The starting design was a nanobody (VHH) of 118 residues, set against a bacterial type IV toxin-antitoxin system AbiEi family antitoxin domain-containing protein. Its three CDR loops rested mainly on the target's helices. All structures here were computed, and every statement about binding is a prediction drawn from scoring a modelled interface, with nothing measured.

Target sequence: MNFYGIEEHQIEGVTVRVYCLAKTIADCFKFRNKIGLDVAIEALRDCWREQRCTMDEIWHYAKICRVQNVIRPYLESLE

Starting nanobody sequence: QVQLVESGGGLVRPGGSLRLSCAASGSISRLINMGWYRQAPGKQRELVARITKSGVIKYADSVKGRFTISRDNAKNAVYLQMNSLKPEDTAVYYCNALELSRGLVTYWGQGTQVTVSS

Backbone model:
Amino acid sequence: MNFYGIEEHQIEGVTVRVYCLAKTIADCFKFRNKIGLDVAIEALRDCWREQRCTMDEIWHYAKICRVQNVIRPYLESLE
Amino acid sequence: QVQLVESGGGLVRPGGSLRLSCAASGSISRLINMGWYRQAPGKQRELVARITKSGVIKYADSVKGRFTISRDNAKNAVYLQMNSLKPEDTAVYYCNALELSRGLVTYWGQGTQVTVSS
């Protein structure tokens, strides 16, 4: 089963990899009703635990995806 | 690429038990979610149980109290203990895993048949 708006790409260059991951986290929360909120939270924890994205990057894409209020309690729990 | 290999399916009488196993093979270390779906003939595939890497579990209402999911993160393996099996549990059971990479990548196994019949 493929999740809408989420896919794997062969991408050269580090900047694109970082961009895709923070956007992927925001997309997980955008589509939480399809994939599950528990899965979205796990994706956020994995990204944060592995230091694969910064707080600023996540807030940036959360705003673009209009999920800043949904993701806020989970981001604040990481600080 | 990740490959999911299921085992443990079979034929069992009502009230019986089966244990399904699924192991991820390949060079994948970031499976944030693993689980089981099932599909009976003429029906849509439905969630049975899933477990996140951190251990958060969800069951379908129809299997709560009878099925138990567990996970071995070191082996990227997931298990489904199925007790008190009923004829309505008859289906092909598919292992599922979700990898966080540049996006969310979904992997499916080929399925294992579970048949509950008297």

Residues are numbered sequentially along each chain, without an antibody numbering scheme. CDR2 faced an acidic stretch of target helix. Binder R50 formed a salt bridge with target D38 and lay against V39, binder T52 and S54 hydrogen-bonded to target E42, and binder K53 paired with target D46. In CDR1, I32 rested on target E42, A43 and D46, N33 met target V39, and R30 sat against the like-charged target R52. From CDR3, L100 reached a largely hydrophobic patch formed by target L21, I25, A43 and D46.

Each variant was made by editing the binder in the baseline, the best design up to that point, and was compared with that baseline.

The first variant combined T52H and K53Y, and predicted binding was greatly reduced. The edits removed the hydroxyl that had bonded to target E42 and the positive charge that had paired with target D46, placing rings at both sites. No reliable pose emerged, so the new contacts were unknown, and this variant alone could not separate the two effects. The starting design remained the baseline.

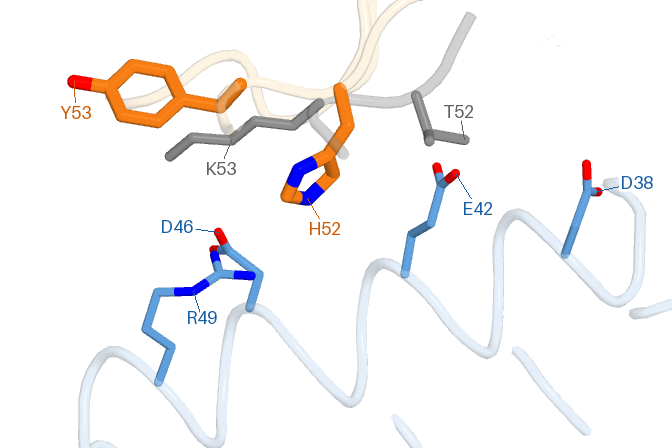
Binder edits T52H and K53Y beside target D38, E42, D46 and R49, with old side chains in gray, new ones in orange and target residues in blue. Here and below, any dashes link polar atoms that lie close in one sampled model; the text follows the consensus of the predictions, so the two can differ.

With K58N, predicted binding improved. The lysine, in CDR2, had made no lasting contact with the target, and the asparagine only grazed target D38. So faint a contact did not explain the gain, particularly as a positive charge had been removed near an acidic surface. This variant became the baseline.

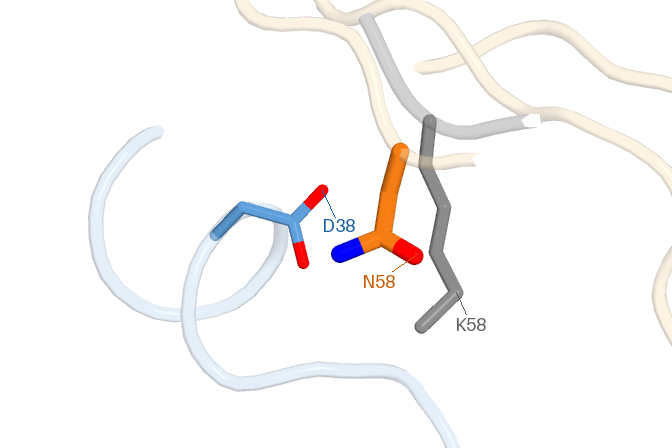
Binder edit K58N with target D38.

R30S together with T106S made the modelled interaction weaker. In the new baseline, binder R30 no longer held a steady contact, whereas the serine replacing it hydrogen-bonded to target D46. Position 106 in CDR3 engaged the target neither before nor after, and binder R102 gained a backbone hydrogen bond to target T24. The added bonds left the decline unexplained, and the pair was set aside.

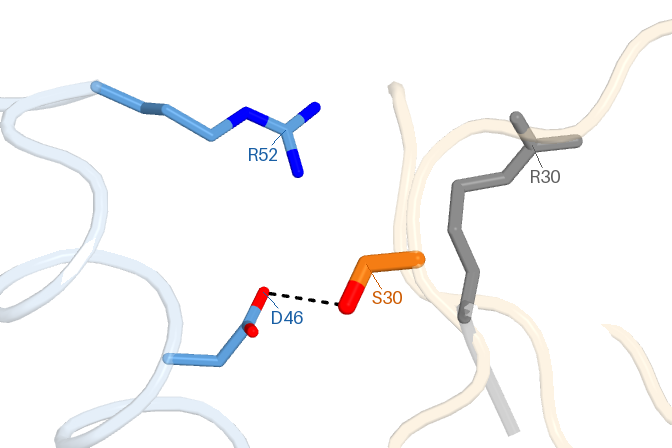
Binder edit R30S near target D46 and R52.

The variant carrying T52D, S101A and G103A was far inferior by the score. Binder T52 had bonded to target E42, the backbone of S101 had bonded to target R52, and G103 had skimmed target Y4, L21 and T24. Aspartate could plausibly have been repelled by the acidic helix, and alanine allows fewer backbone conformations than glycine. With no dependable pose, neither explanation could be singled out, and the edits were dropped.

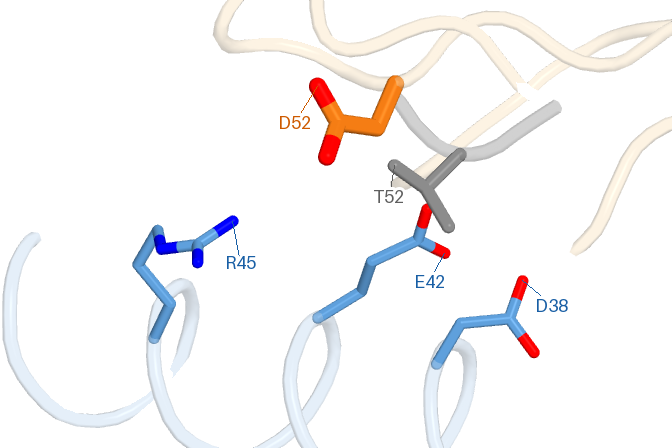
Binder edit T52D with target D38, E42 and R45.

Next came I32L, S54G and L104I, for which predicted binding was much weaker. Binder I32 had lain on target A43 and D46, S54 had held target E42 through both backbone and side chain, and L104 had brushed target T24, C28 and I35. Glycine removed a hydroxyl, while the other edits kept the hydrophobic character but moved a branch point. Either kind of change might have disturbed the fit, but the variant's placement was too uncertain to tell. The baseline stood.

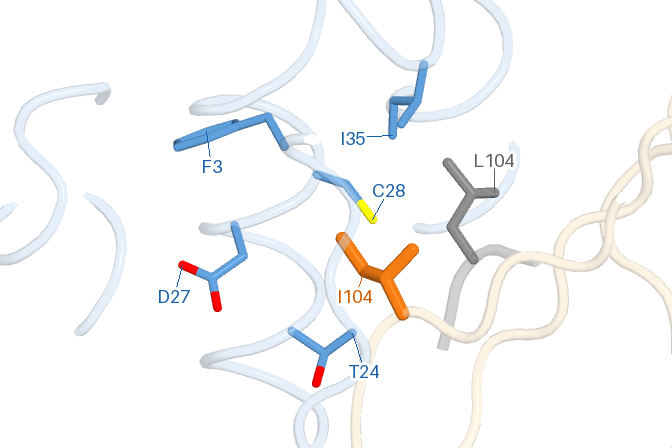
Binder edit L104I among target F3, T24, D27, C28 and I35.

Combining I32R, T52Y and L104N sharply reduced predicted binding. A long charged side chain replaced the isoleucine on target A43 and D46, a bulky ring replaced the threonine at target E42, and a polar amide replaced the leucine near target C28 and I35. Crowding and loss of hydrophobic surface were both possible causes. The model settled on no convincing arrangement, and none of the edits was kept.

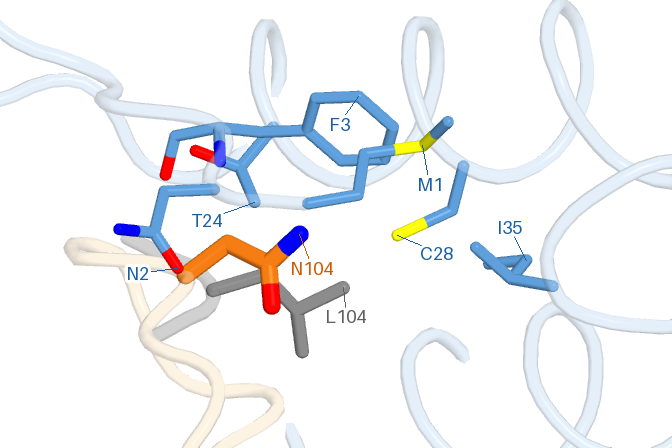
Binder edit L104N, with the variant laid onto the baseline's pose, near target M1, N2, F3, T24, C28 and I35.

Under the CDR3 edits R102W, G103H and V105H, the modelled interaction got weaker. Tryptophan kept the arginine's contact with target Y19, extended to L21 and made a backbone hydrogen bond to T24. Binder H103 lay against target F3 and Y4, where glycine had made only light contact with the surface, and H105 just reached target N2. Meanwhile, binder N33 lost its contact with target V39. The bulkier loop may have gained local contact at the expense of the overall fit, and it was not retained.

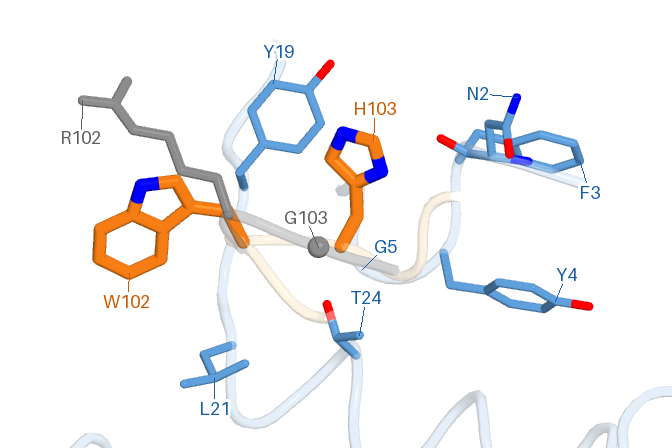
Binder edits R102W and G103H with target N2, F3, Y4, Y19, L21 and T24.

S54R on its own left predicted binding far weaker. Serine had engaged target E42 with both its backbone and its hydroxyl, a compact arrangement well suited to a carboxylate. Arginine offered a complementary charge, yet yielded no trustworthy pose. The likely lesson was that this site depended on short-range hydrogen-bond geometry, which charge alone could not replace. Serine stayed.

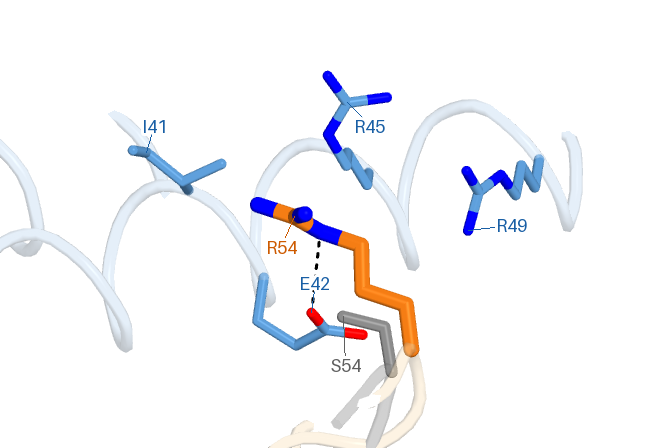
Binder edit S54R beside target I41, E42, R45 and R49.

The single edit L104V made the modelled interaction much weaker. Although leucine had only lightly touched target T24, C28 and I35, the valine variant could not be placed with confidence. Valine is shorter and branches next to the backbone, so it may have lacked the reach or altered the shape of CDR3. Light contact evidently did not make a position safe to edit, and leucine was retained.

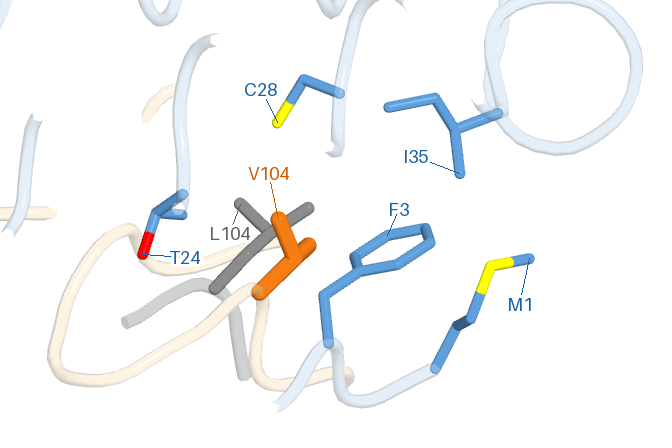
Binder edit L104V with target M1, F3, T24, C28 and I35.

For L100K, G103V and L104V together, predicted binding was heavily reduced. Binder L100 had nestled against target L21, A43 and D46, with a backbone hydrogen bond to target R52. Lysine would have brought a charge to that largely nonpolar site, and valine at 103 would have restricted the loop. No reliable pose was found, but L104V alone had already done comparable damage, so the other edits could not be judged. All three were discarded.

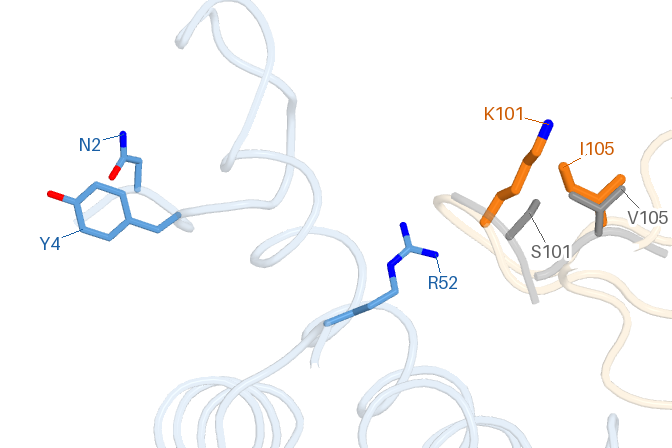
Binder edits S101K and V105I near target N2, Y4 and R52.

Between those two variants, L104V alone and the triple edit, came S101K with V105I, which was inferior by the score to the same baseline. Binder S101 had made a backbone hydrogen bond to target R52, whereas lysine merely brushed target L21. Position 105 had no steady contact in either form. Elsewhere, binder R30 gained a salt bridge to target D46 and L100 reached target I25, but N33 lost target V39. These scattered changes suggested a shift in how the loops sat, and the pair was not kept.

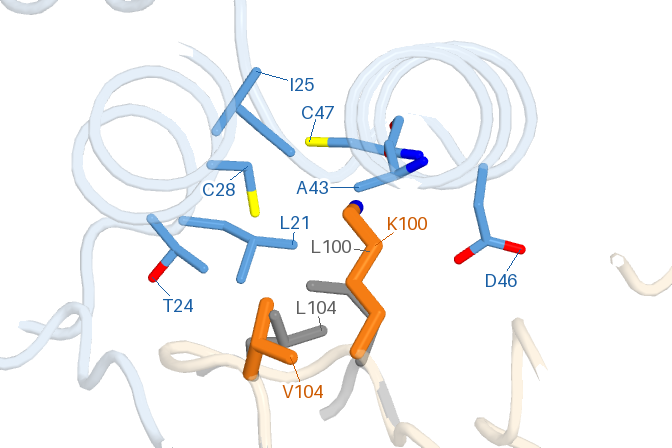
Binder edits L100K and L104V, with that variant laid onto the baseline's pose, among target L21, T24, I25, C28, A43 and D46.

When T52H was made alone, predicted binding was essentially unchanged. Histidine traded the hydrogen bond to target E42 for one to D38 and lay across target D38, V39 and E42. New hydrogen bonds joined binder R50 to the backbone of target I35, S54 to target R45, and N58 to target D38, while binder N33 lost target V39. Since histidine was tolerated here, the first variant's loss probably came from K53Y or from the combination, although the baselines differed. Threonine remained in place.

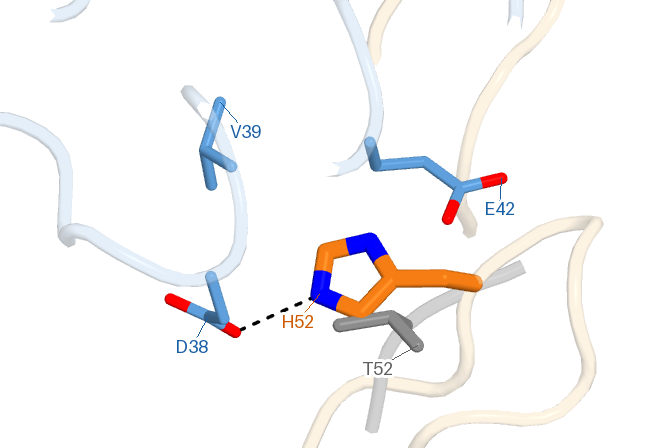
Binder edit T52H with target D38, V39 and E42.

Pairing N33S with T106S gave stronger predicted binding. The smaller residue at 33 eased away from target V39, binder S106 gained a backbone hydrogen bond to target N2, and binder R50 bonded to the backbone of target I35. Trimming these side chains may have let the nanobody settle more favorably. T106S had made no such bond alongside R30S, so its effect seemed to depend on context, and neither edit could be credited alone. Both entered the baseline.

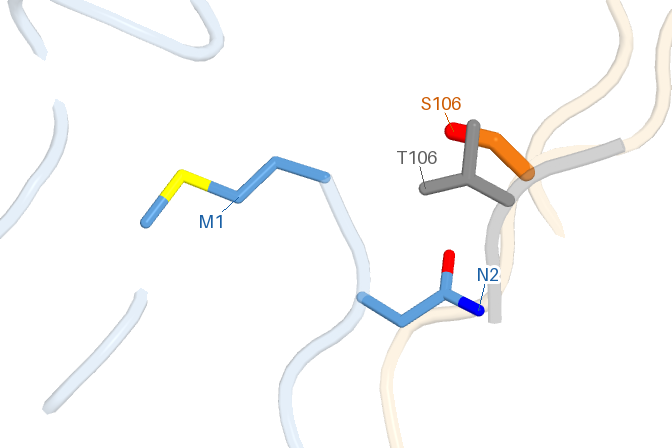
Binder edit T106S beside target M1 and N2.

With L100N and R102W, the modelled interaction became far weaker. Asparagine hydrogen-bonded to target D46 and the backbone of A43, but gave up leucine's contacts with target L21 and I25 and the backbone bond to target R52. Tryptophan rested on target R17 as well as Y19. Binder G103 gained a backbone bond to target T24, but the links from binder K53 to target D46, R50 to target I35, and S101 to target R52 disappeared. New polar bonds apparently could not replace a hydrophobic anchor, though R102W may have shared the blame. Neither edit was adopted.

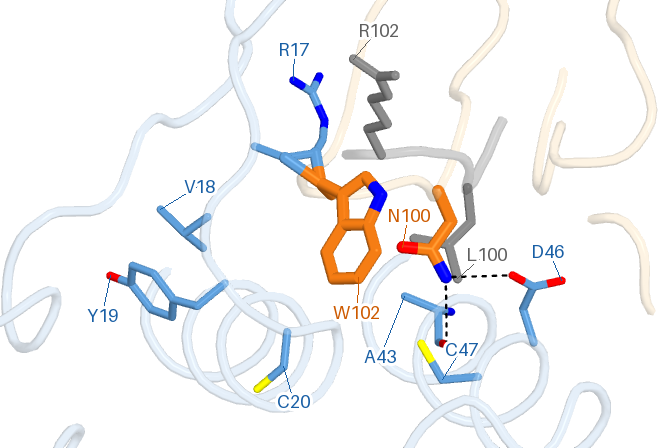
Binder edits L100N and R102W with target R17, Y19, A43 and D46.

Predicted binding was reduced by L100F, G103A and S106G. Phenylalanine preserved leucine's contacts and added target T24, while A103 lost glycine's light contact with target F3 and Y4, and G106 lost the backbone bond to target N2. Binder L104 gained contact with target V39 but lost the backbone-to-backbone hydrogen bond it had made with target F3 in this baseline. Binder R102 also left target Y19, and R50 lost its bond to target I35. Loosening CDR3 from the target's N-terminal segment may have outweighed the extra packing. The baseline was kept.

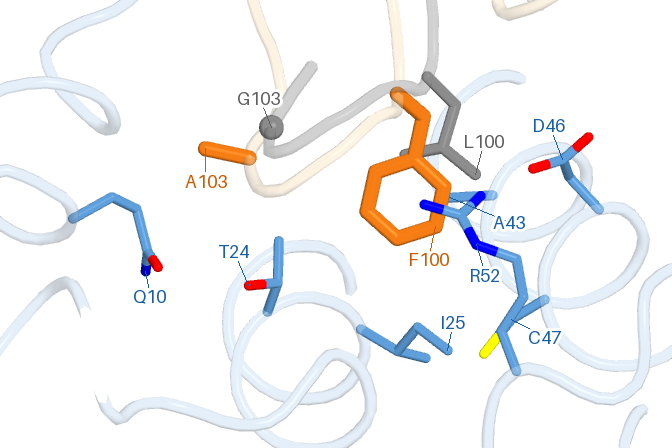
Binder edits L100F and G103A among target Q10, T24, I25, A43, D46 and R52.

The combination of V56T, L98N and L104M made the modelled interaction stronger. Methionine kept the backbone pairing and packing with target F3 and also settled against C28, as might be expected of a long, flexible, nonpolar side chain. Binder N98 lay on target V39 as leucine had, and position 56 in CDR2 exchanged a glancing contact with target D38 for one with R45. Binder V105 gained contact with target N2, while L100 lost target D46. L104M offered the clearest chemical explanation, but it was never tested alone. All three edits were carried forward.

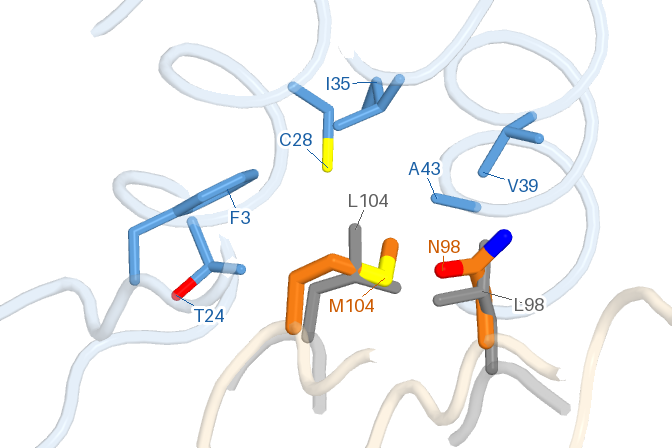
Binder edits L104M and L98N with target F3, T24, C28, I35, V39 and A43.

That variant was the best design overall, carrying N33S, V56T, K58N, L98N, L104M and T106S. Its predicted binding was far stronger than that of the starting design, and its interface was modelled with confidence.

Final nanobody sequence: QVQLVESGGGLVRPGGSLRLSCAASGSISRLISMGWYRQAPGKQRELVARITKSGTINYADSVKGRFTISRDNAKNAVYLQMNSLKPEDTAVYYCNANELSRGMVSYWGQGTQVTVSS

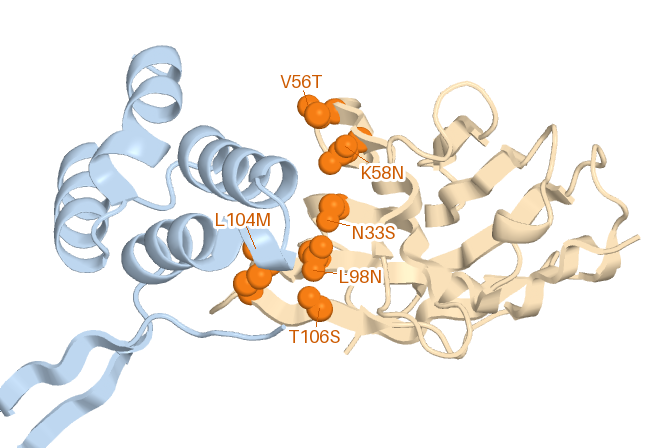
The whole final complex, with the target in pale blue, the binder in pale orange and side chains that differ from the start as orange spheres.

Along the target's acidic helix, the predictions favored positive charges at binder R50, facing target D38, and at R30 and K53, facing target D46. Between them, target E42 was best served by a small hydrogen-bond donor at binder 54, with threonine or histidine at 52 and I32 packing alongside. In CDR3, they favored leucine at 100 against target L21, I25 and A43, backbone bonds from L100 and S101 to target R52, and glycine at 103. The rest of that loop followed the target's N-terminus, with M104 against target F3 and C28, and S106 bonded to target M1 and N2.

The clearest things to avoid, by these predictions, were arginine at binder 54 and valine at 104, each tested alone. Combined edits also cast doubt on an acid at 52, loss of the charge at 53, a polar residue at 100 and added bulk at 103. Extra contacts often failed to raise predicted binding, and the favored designs kept the polar grip on the acidic helix together with the hydrophobic and backbone contacts of CDR3.